Antibody Fv design against a CcdB family protein

The target is a CcdB family protein from Alphaproteobacteria: MAQYDVWALTEGDWVVDVQSDLLEPANTRVVVPLIAPDPAGRTLQRLNPILKVEADRLLLATQLIGAVRRSDLKRKIGSVSDQADAITAALDMLITGF

The starting Fv, with its heavy chain (HC) and light chain (LC) each numbered sequentially: VH: EVQLVESGGGLIQPGGSLRLSCAASGFTFSEYWMSWVRQAPGKGLEWVSVITDEGDIYYADSVKGRFTISRDNSKNTLYLQMSSLRAEDTAVYYCARGYGKVLAYWGQGTMVTVSS VL: DIQMTQSPFTLSASVGDRVTITCRASQSILWHLNWYQQKPGKAPKLLIYAIGFLVSGVPSRFSGSESGTDFTLTISSLQPEDFATYYCQQDYSYPFTFGQGTKVEIK

Here is the predicted structure of the unmutated complex.
């Protein structure tokens, strides 16, 4: 498992693994859900960036961050490591307000 | 700009059949999940059925086997074929466009009254 | 089927009041909780999706939160246009059930 891997928890429920690679052996992973963006909408772009995941555009629901067991991560969808700066900025806003 | 217009409602006897239509405009119809939701007079909302952009179909247990949802992407139209109608099917029927599962846009509804 | 239980069924309030509506799911639904507003004679309008994400154009006085299987819609300062019926809905598993509604009335 690597930081910024995208996993399926259940059908239609995708998460981004945001846990540091230094903590890869841990039994839990810190994840952020990816959800359908507001089709009419605006969010705080820094807190809730839109990520390109394969052919989809999905909203990073940063305020829904949580821990799951490694065994709950069923299938790897891909990686969003090429968008790490947006994810890091969202986590910084969540945790520090900056 | 997104518009959903339901039609085909009316008065029908128990056991009868009726086909509802929902004309869609202002978006690429084939890319969206489309749903039917109903509301009996003075009652709450009841989810009825969905058809996905890939053609997968799901129904509420209360209508399964009696209602058939379909879509014609060439006509930008959603359908609900209702048969074996019962008094408890009396409701306003709303067409809704999903972005995925979320019902972001709704029509104004068409009234179906099932009574003898 | 997942049952969604709203409380209260009816709520009387004055303009400027803080209003809280609660919705309880009969099982875990993760983040799959939406809120709708409906005015008499009108179609429902989506306010909030995924617990607390406001739809564009919805005033910031609306907010959503959760604790376990309890979900809360809050209107921080009720306005005249907010007198309506509010529904929660889960979209975690079929059928995508609604709560029974909470009517917010003028006191």
């Amino acid at each position: 498992m690597a930081q910024y891997d995208v996993w399926a928890l259940t059908e239609g429920d995708w998460v981004v693994d945001v846990q540091s690679d230094l903590l890869e052996p841990a039994n839990t992973r810190v994840v952020v859900p990816l959800i359908a963006p507001d089709p009419a909408g605006r969010t705080l772009q820094r807190l809730n960036p839109i990520l390109k995941v394969e052919a989809d555009r999905l909203l990073l629901a940063t305020q829904l961050i949580g821990a799951v067991r490694r065994s709950d991560l069923k299938r790897k969808i891909g990686s969003v490591s090429d968008q790490a700066d947006a994810i890091t900025a969202a986590l910084d806003m969540l945790i520090t307000g900056f | 700009e997104v518009q959903l217009v339901e039609s085909g409602g009316g008065l029908i006897q128990p056991g009868g059949s009726l086909r509802l239509s929902c004309a869609a405009s202002g978006f690429t119809f084939s890319e969206y999940w489309m749903s039917w939701v109903r509301q009996a007079p003075g009652k709450g909302l009841e989810w009825v059925s969905v058809i996905t952009d890939e053609g997968d179909i799901y129904y509420a247990d209360s209508v399964k086997g009696r209602f058939t949802i379909s879509r014609d992407n060439s006509k930008n139209t959603l359908y609900l074929q209702m048969s074996s109608l019962r008094a408890e099917d009396t409701a306003v029927y709303y067409c809704a466009r999903g972005y995925g599962k979320v019902l972001a846009y709704w029509g104004q509804g068409t009234m179906v009254t099932v009574s003898s | 089927d997942i049952q969604m239980t709203q409380s209260p069924f009816t709520l009387s309030a004055s303009v400027g009041d803080r209003v809280t509506i609660t919705c309880r799911a009969s099982q875990s639904i993760l983040w799959h909780l939406n809120w709708y507003q409906q005015k008499p004679g009108k179609a429902p309008k989506l306010l909030i999706y995924a617990i607390g994400f406001l739809v564009s154009g919805v005033p910031s006085r609306f907010s959503g939160s959760e604790s376990g299987t309890d979900f809360t819609l809050t209107i921080s300062s009720l306005q005249p246009e907010d007198f309506a019926t509010y529904y929660c809905q889960q979209d975690y598993s079929y059928p995508f059930t609604f709560g029974q509604g909470t009517k917010v009335e003028i006191k």

All structures and binding outcomes described here are computational predictions, not measurements.

Design 1. HC Tyr99Asn + LC Phe53Tyr scores below the starting design, which remains the running best. Tyr99, in CDR-H3, rests against target Ala36 and Pro37. Phe53, in CDR-L2, covers a largely hydrophobic target patch of Ile35, Asn48, Leu59, Ala61, Gln63 and Leu64. Both substitutions add polarity at mostly nonpolar contacts, a plausible cost, but the variant has no reliable modelled pose to confirm it.

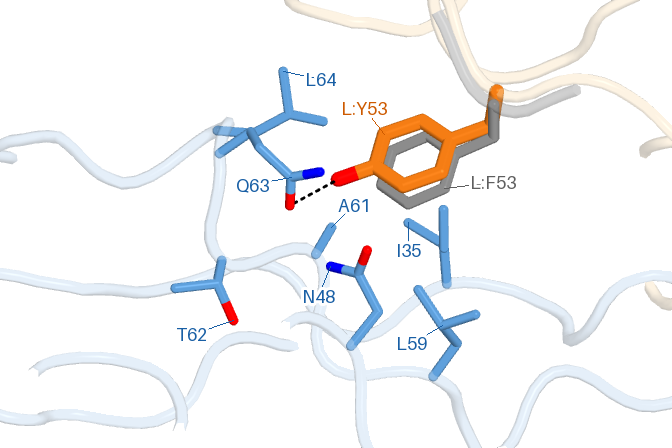
LC Phe53Tyr, with the old side chain gray, the new one orange, and target residues including Ile35, Leu59 and Leu64 blue. Throughout, dashed lines are the polar contacts of just the one model drawn; only those that persist from model to model count as bonds in the text.

Design 2. HC Tyr105His + LC Trp31Asp + LC Phe53Leu is predicted to weaken binding greatly. Tyr105, in CDR-H3, only grazes target Pro39 and Ala40, whereas Trp31, in CDR-L1, lies against target Asp13, Pro33, Ile35 and Leu64. The new contacts are uncertain, but aspartate would replace a broad ring with a negative charge near Asp13, and leucine may cover less of the hydrophobic patch.

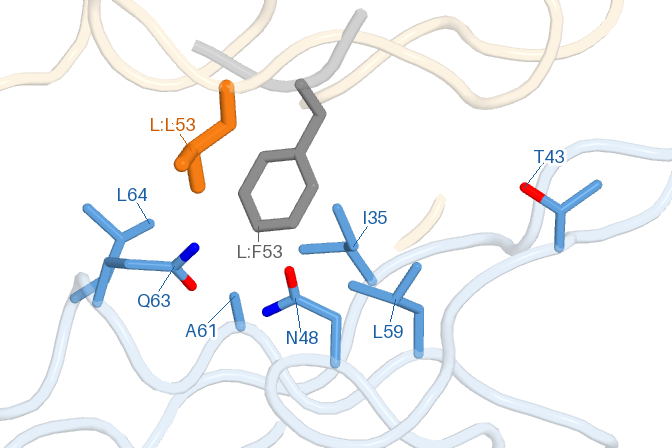
LC Phe53Leu beside target Ile35, Leu59, Ala61 and Leu64.

Design 3. With HC Tyr105Arg + LC Tyr49Thr, predicted affinity is lower. Although a framework residue, Tyr49 contacts target Ile35 and Asp38 and hydrogen-bonds to the Asp38 backbone. Threonine is probably too short to do the same, though the variant cannot be placed reliably and the arginine may also contribute.

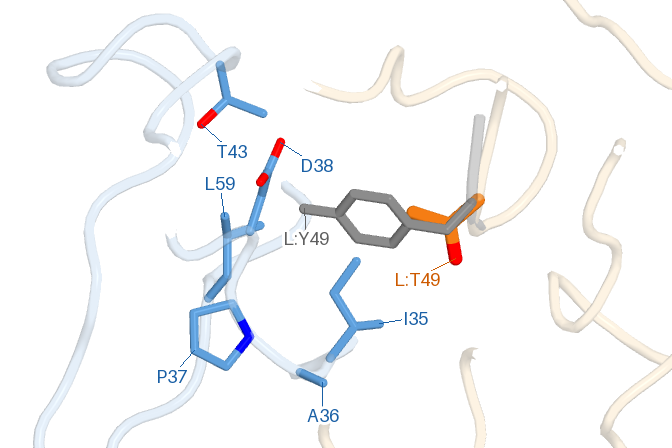
LC Tyr49Thr near target Ile35, Ala36, Pro37 and Asp38.

Design 4. HC Tyr99Phe + HC Tyr105Glu + LC Phe53Asn scores far below the running best. No dependable complex emerges. Phenylalanine preserves the ring at HC 99, so the likelier problems are a small polar asparagine at the hydrophobic patch and a glutamate near the target loop carrying Asp38.

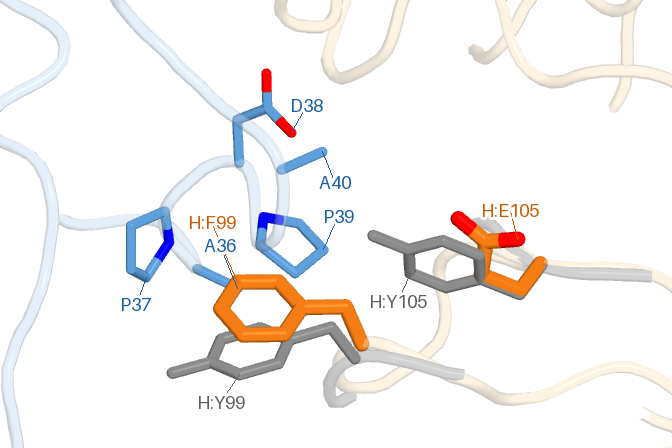
HC Tyr99Phe + HC Tyr105Glu, overlaid on the earlier pose, with target Ala36 through Ala40.

Design 5. HC Asp56Ser + LC Leu54Gln is predicted to strengthen binding and becomes the running best. In CDR-H2, the aspartate has no stable target contact, while the serine brushes target Glu11, so removing a negative charge may ease repulsion. LC 54, in CDR-L2, only skims target Asp38 before and after. LC Tyr49 also gains a hydrogen bond to the target Ala36 backbone. Neither substitution can be credited alone.

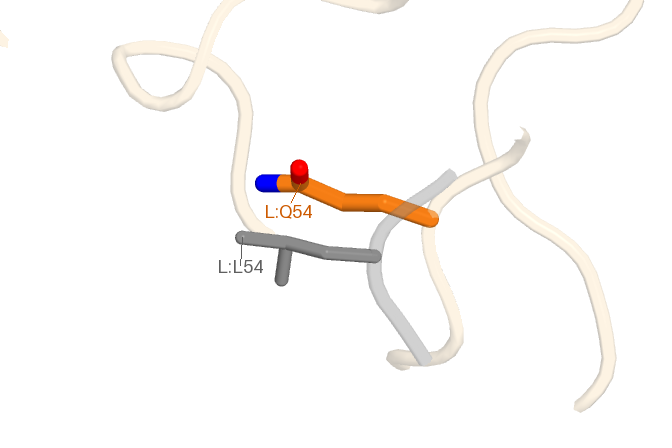
LC Leu54Gln, with no target residue close enough to draw.

Design 6. Predicted affinity is much lower for HC Tyr99Trp + LC Phe53Ser. In the running best, Tyr99 meets target Ala36, Pro37 and Pro39, and Phe53 still covers the hydrophobic patch. Serine would leave that patch mostly bare and tryptophan might crowd the prolines, although there is no trustworthy pose to show either effect.

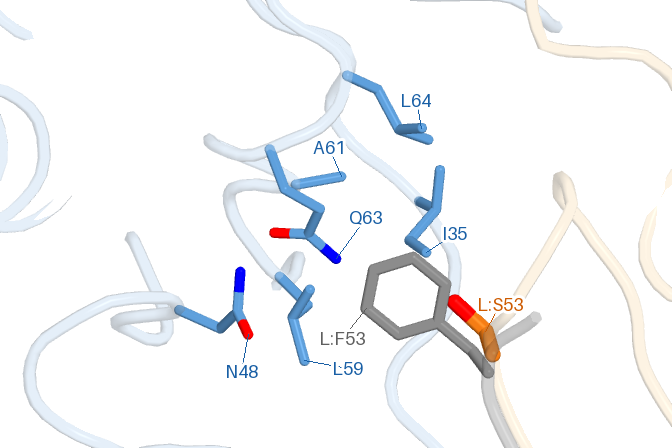
LC Phe53Ser with target Ile35, Leu59, Gln63 and Leu64.

Design 7. LC Phe53Val + LC Ser56Val is predicted to weaken binding sharply. Ser56, in CDR-L2, hydrogen-bonds to target Asp38 through both backbone and side chain, and touches target Ala40. The variant's placement is unresolved, but valine can supply neither the hydroxyl at LC 56 nor the reach of a ring at LC 53.

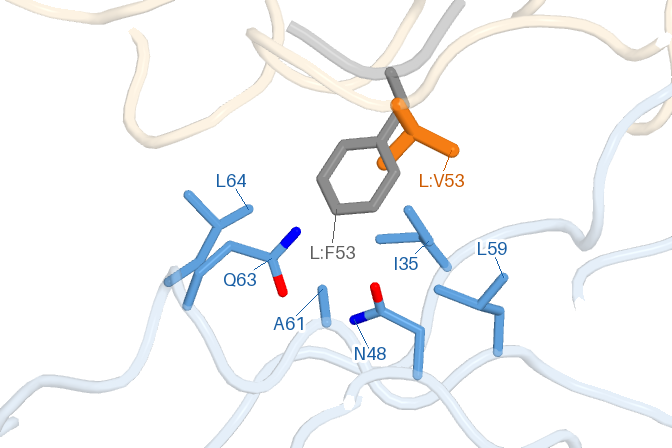
LC Phe53Val facing target Ile35, Leu59, Ala61 and Leu64.

Design 8. HC Ser56Leu + LC Ser56Tyr scores below the running best. The leucine loses the faint contact with target Glu11. The tyrosine keeps the backbone hydrogen bond to target Asp38 and the packing against target Ala40, but loses the side-chain bond. This suggests that a short hydroxyl side chain suits Asp38, though the HC substitution may share the cost.

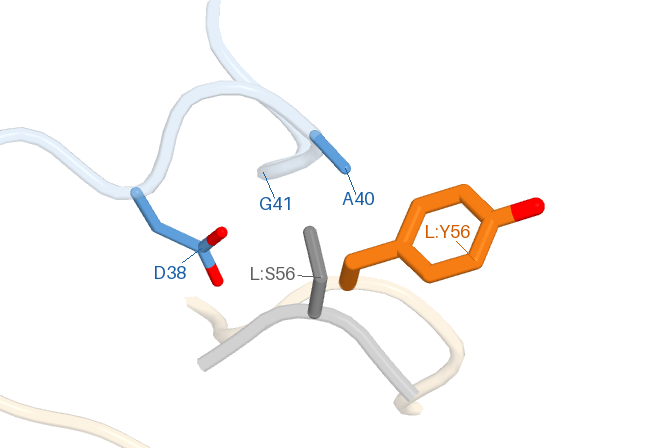
LC Ser56Tyr beside target Asp38, Ala40 and Gly41.

Design 9. For HC Trp33Leu + LC His32Tyr, predicted affinity is far lower. Trp33, in CDR-H1, rests on target Gly12, while His32, in CDR-L1, packs against and hydrogen-bonds to target Asp13. Leucine may fall short of the glycine, and the longer tyrosine may misalign the hydrogen bond. The modelled complex is too uncertain to tell.

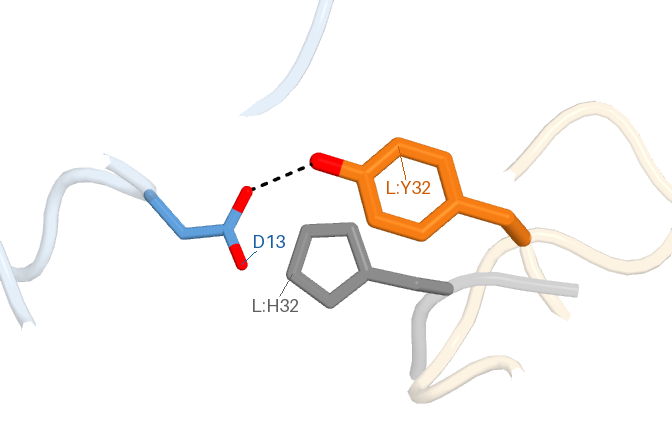
LC His32Tyr next to target Asp13.

Design 10. HC Gly98Ser + HC Ala104Asp + LC Asp91Ser is predicted to weaken binding. None of these CDR-H3 and CDR-L3 positions holds a stable target contact in the running best. Afterwards, Asp104 meets target Pro39 and LC Phe53 regains target Asn48, so the contacts do not explain the loss. One possibility is the cost of placing a carboxylate against nonpolar proline, close to target Asp38.

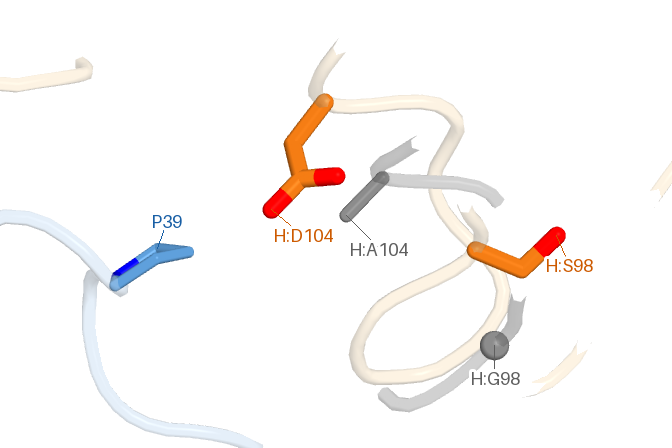
HC Ala104Asp + HC Gly98Ser with target Pro39.

Design 11. HC Ala104Met scores above the running best and is carried forward. Methionine reaches target Pro39, which alanine does not steadily contact, and as the only substitution it earns the credit. Aspartate reaches the same proline in design 10, so the benefit probably depends on making that contact with a nonpolar side chain.

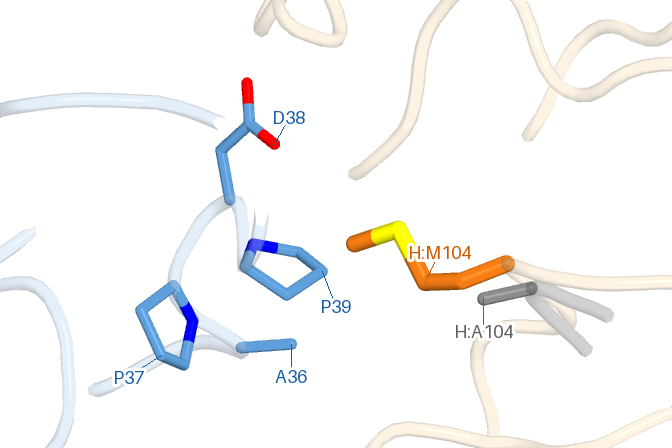
HC Ala104Met beside target Ala36 through Pro39.

Design 12. HC Asp53Lys + HC Tyr99Met + LC Tyr94Lys has higher predicted affinity and becomes the running best. HC 53, in CDR-H2, goes from no stable contact to a salt bridge with target Asp56. LC 94, in CDR-L3, turns a glancing contact with target Glu11 into a salt bridge. Met99 keeps target Ala36 and exchanges Pro37 for Asp38, while HC Met104 loses target Pro39. Complementing the target's acidic residues is a likely explanation, but the substitutions are not tested separately.

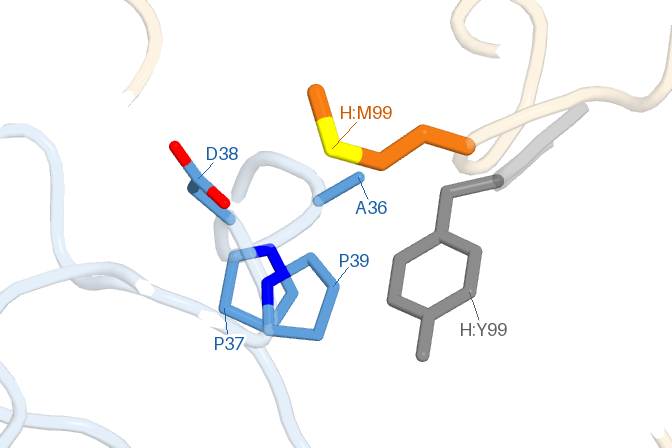
HC Tyr99Met alongside target Ala36 through Pro39.

Design 13. LC Ile51Tyr + LC Phe53Leu scores far below the running best. Ile51, in CDR-L2, lightly touches target Leu64 at the edge of the patch under Phe53. Tyrosine may crowd that edge while leucine underfills the patch, though no reliable pose is available. Every replacement of Phe53 fares worse, but always alongside other substitutions, so its importance remains an inference.

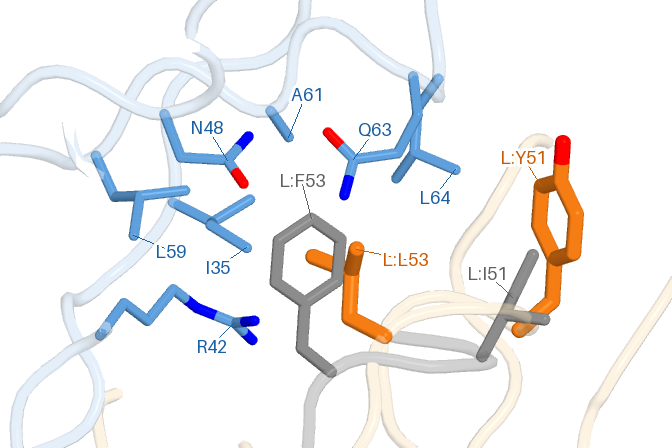
LC Phe53Leu + LC Ile51Tyr with target Ile35, Leu59, Gln63 and Leu64.

Design 14. LC Leu30Arg + LC Val55Leu is predicted to strengthen binding, and both substitutions are kept. In CDR-L1, Leu30 scarcely reaches target Leu9. Arginine packs against it, hydrogen-bonds to the target Thr10 backbone and forms a salt bridge with target Asp13, so its nonpolar stem and charged tip appear well matched to this site. Leu55, in CDR-L2, firms up a marginal contact with target Asp38. Elsewhere, HC Met104 regains target Pro39, HC Met99 loses target Asp38, and LC Trp31 shifts from target Leu9 to Asp13.

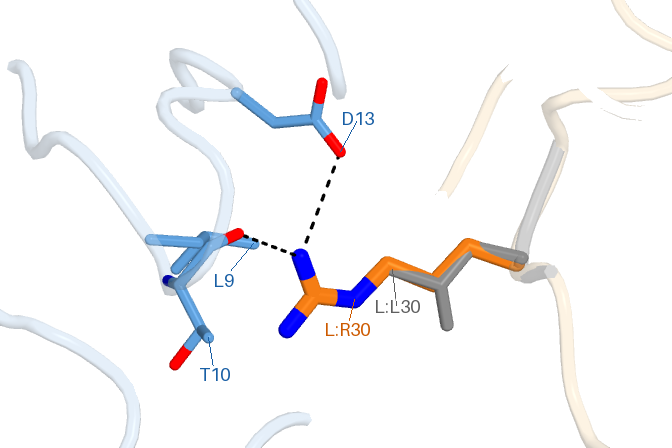
LC Leu30Arg with target Leu9, Thr10 and Asp13.

Design 15. With HC Tyr105Gln + LC Gly52Met, predicted affinity is higher, giving a new running best. Gln105 gives up a faint contact with target Pro39. Gly52, in CDR-L2, has no stable contact, whereas methionine lies against target Gln63 and Leu64, plausibly extending the packing beside LC Phe53. HC Met99 gains target Ala36 and Asp38, and LC Arg30 adds a hydrogen bond to target Thr10. Meanwhile, LC Tyr49 loses its bond to Ala36 and LC Leu55 its packing against Asp38. The gain belongs to the pair.

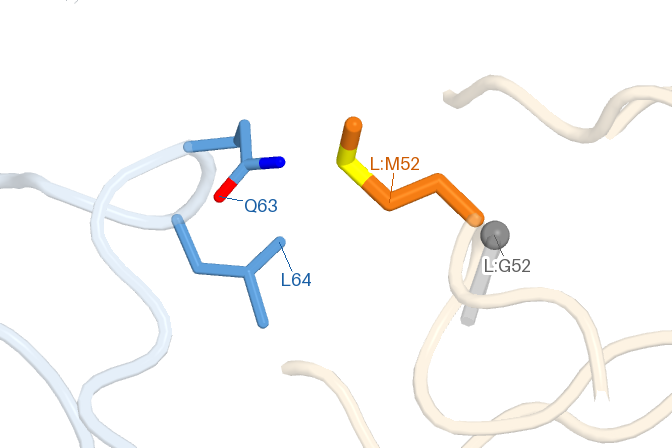
LC Gly52Met beside target Gln63 and Leu64.

Design 15 is the best overall, with predicted affinity far higher than at the start. It combines the substitutions of designs 5, 11, 12, 14 and 15: VH: EVQLVESGGGLIQPGGSLRLSCAASGFTFSEYWMSWVRQAPGKGLEWVSVITKEGSIYYADSVKGRFTISRDNSKNTLYLQMSSLRAEDTAVYYCARGMGKVLMQWGQGTMVTVSS VL: DIQMTQSPFTLSASVGDRVTITCRASQSIRWHLNWYQQKPGKAPKLLIYAIMFQLSGVPSRFSGSESGTDFTLTISSLQPEDFATYYCQQDYSKPFTFGQGTKVEIK

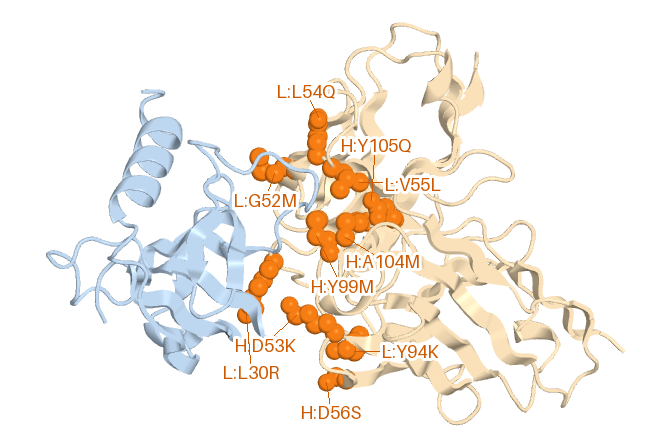
The final complex, with the target pale blue, the binder pale orange and side chains that differ from the start as orange spheres.

Against this target, the predictions favor nonpolar packing bordered by positive charge. LC Phe53 covers target Ile35, Leu59, Ala61, Gln63 and Leu64, supported by the rings of LC Trp31 and Tyr49 and by LC Met52. Flexible methionines at HC 99 and 104 suit the target loop from Ala36 to Pro39.

Among polar contacts, the predictions favor LC Arg30 and His32 at target Asp13, and a small hydrogen-bonding serine at LC 56 for target Asp38. Lysines at HC 53 and LC 94 accompany a gain, although their salt bridges are not among the final design's main contacts. The lower-scoring designs, all with several substitutions, suggest avoiding smaller or more polar residues at LC 53, loss of the rings at LC 31 and 49, bulkier residues at LC 32 and 56, and new negative charges near target Asp13 or Asp38.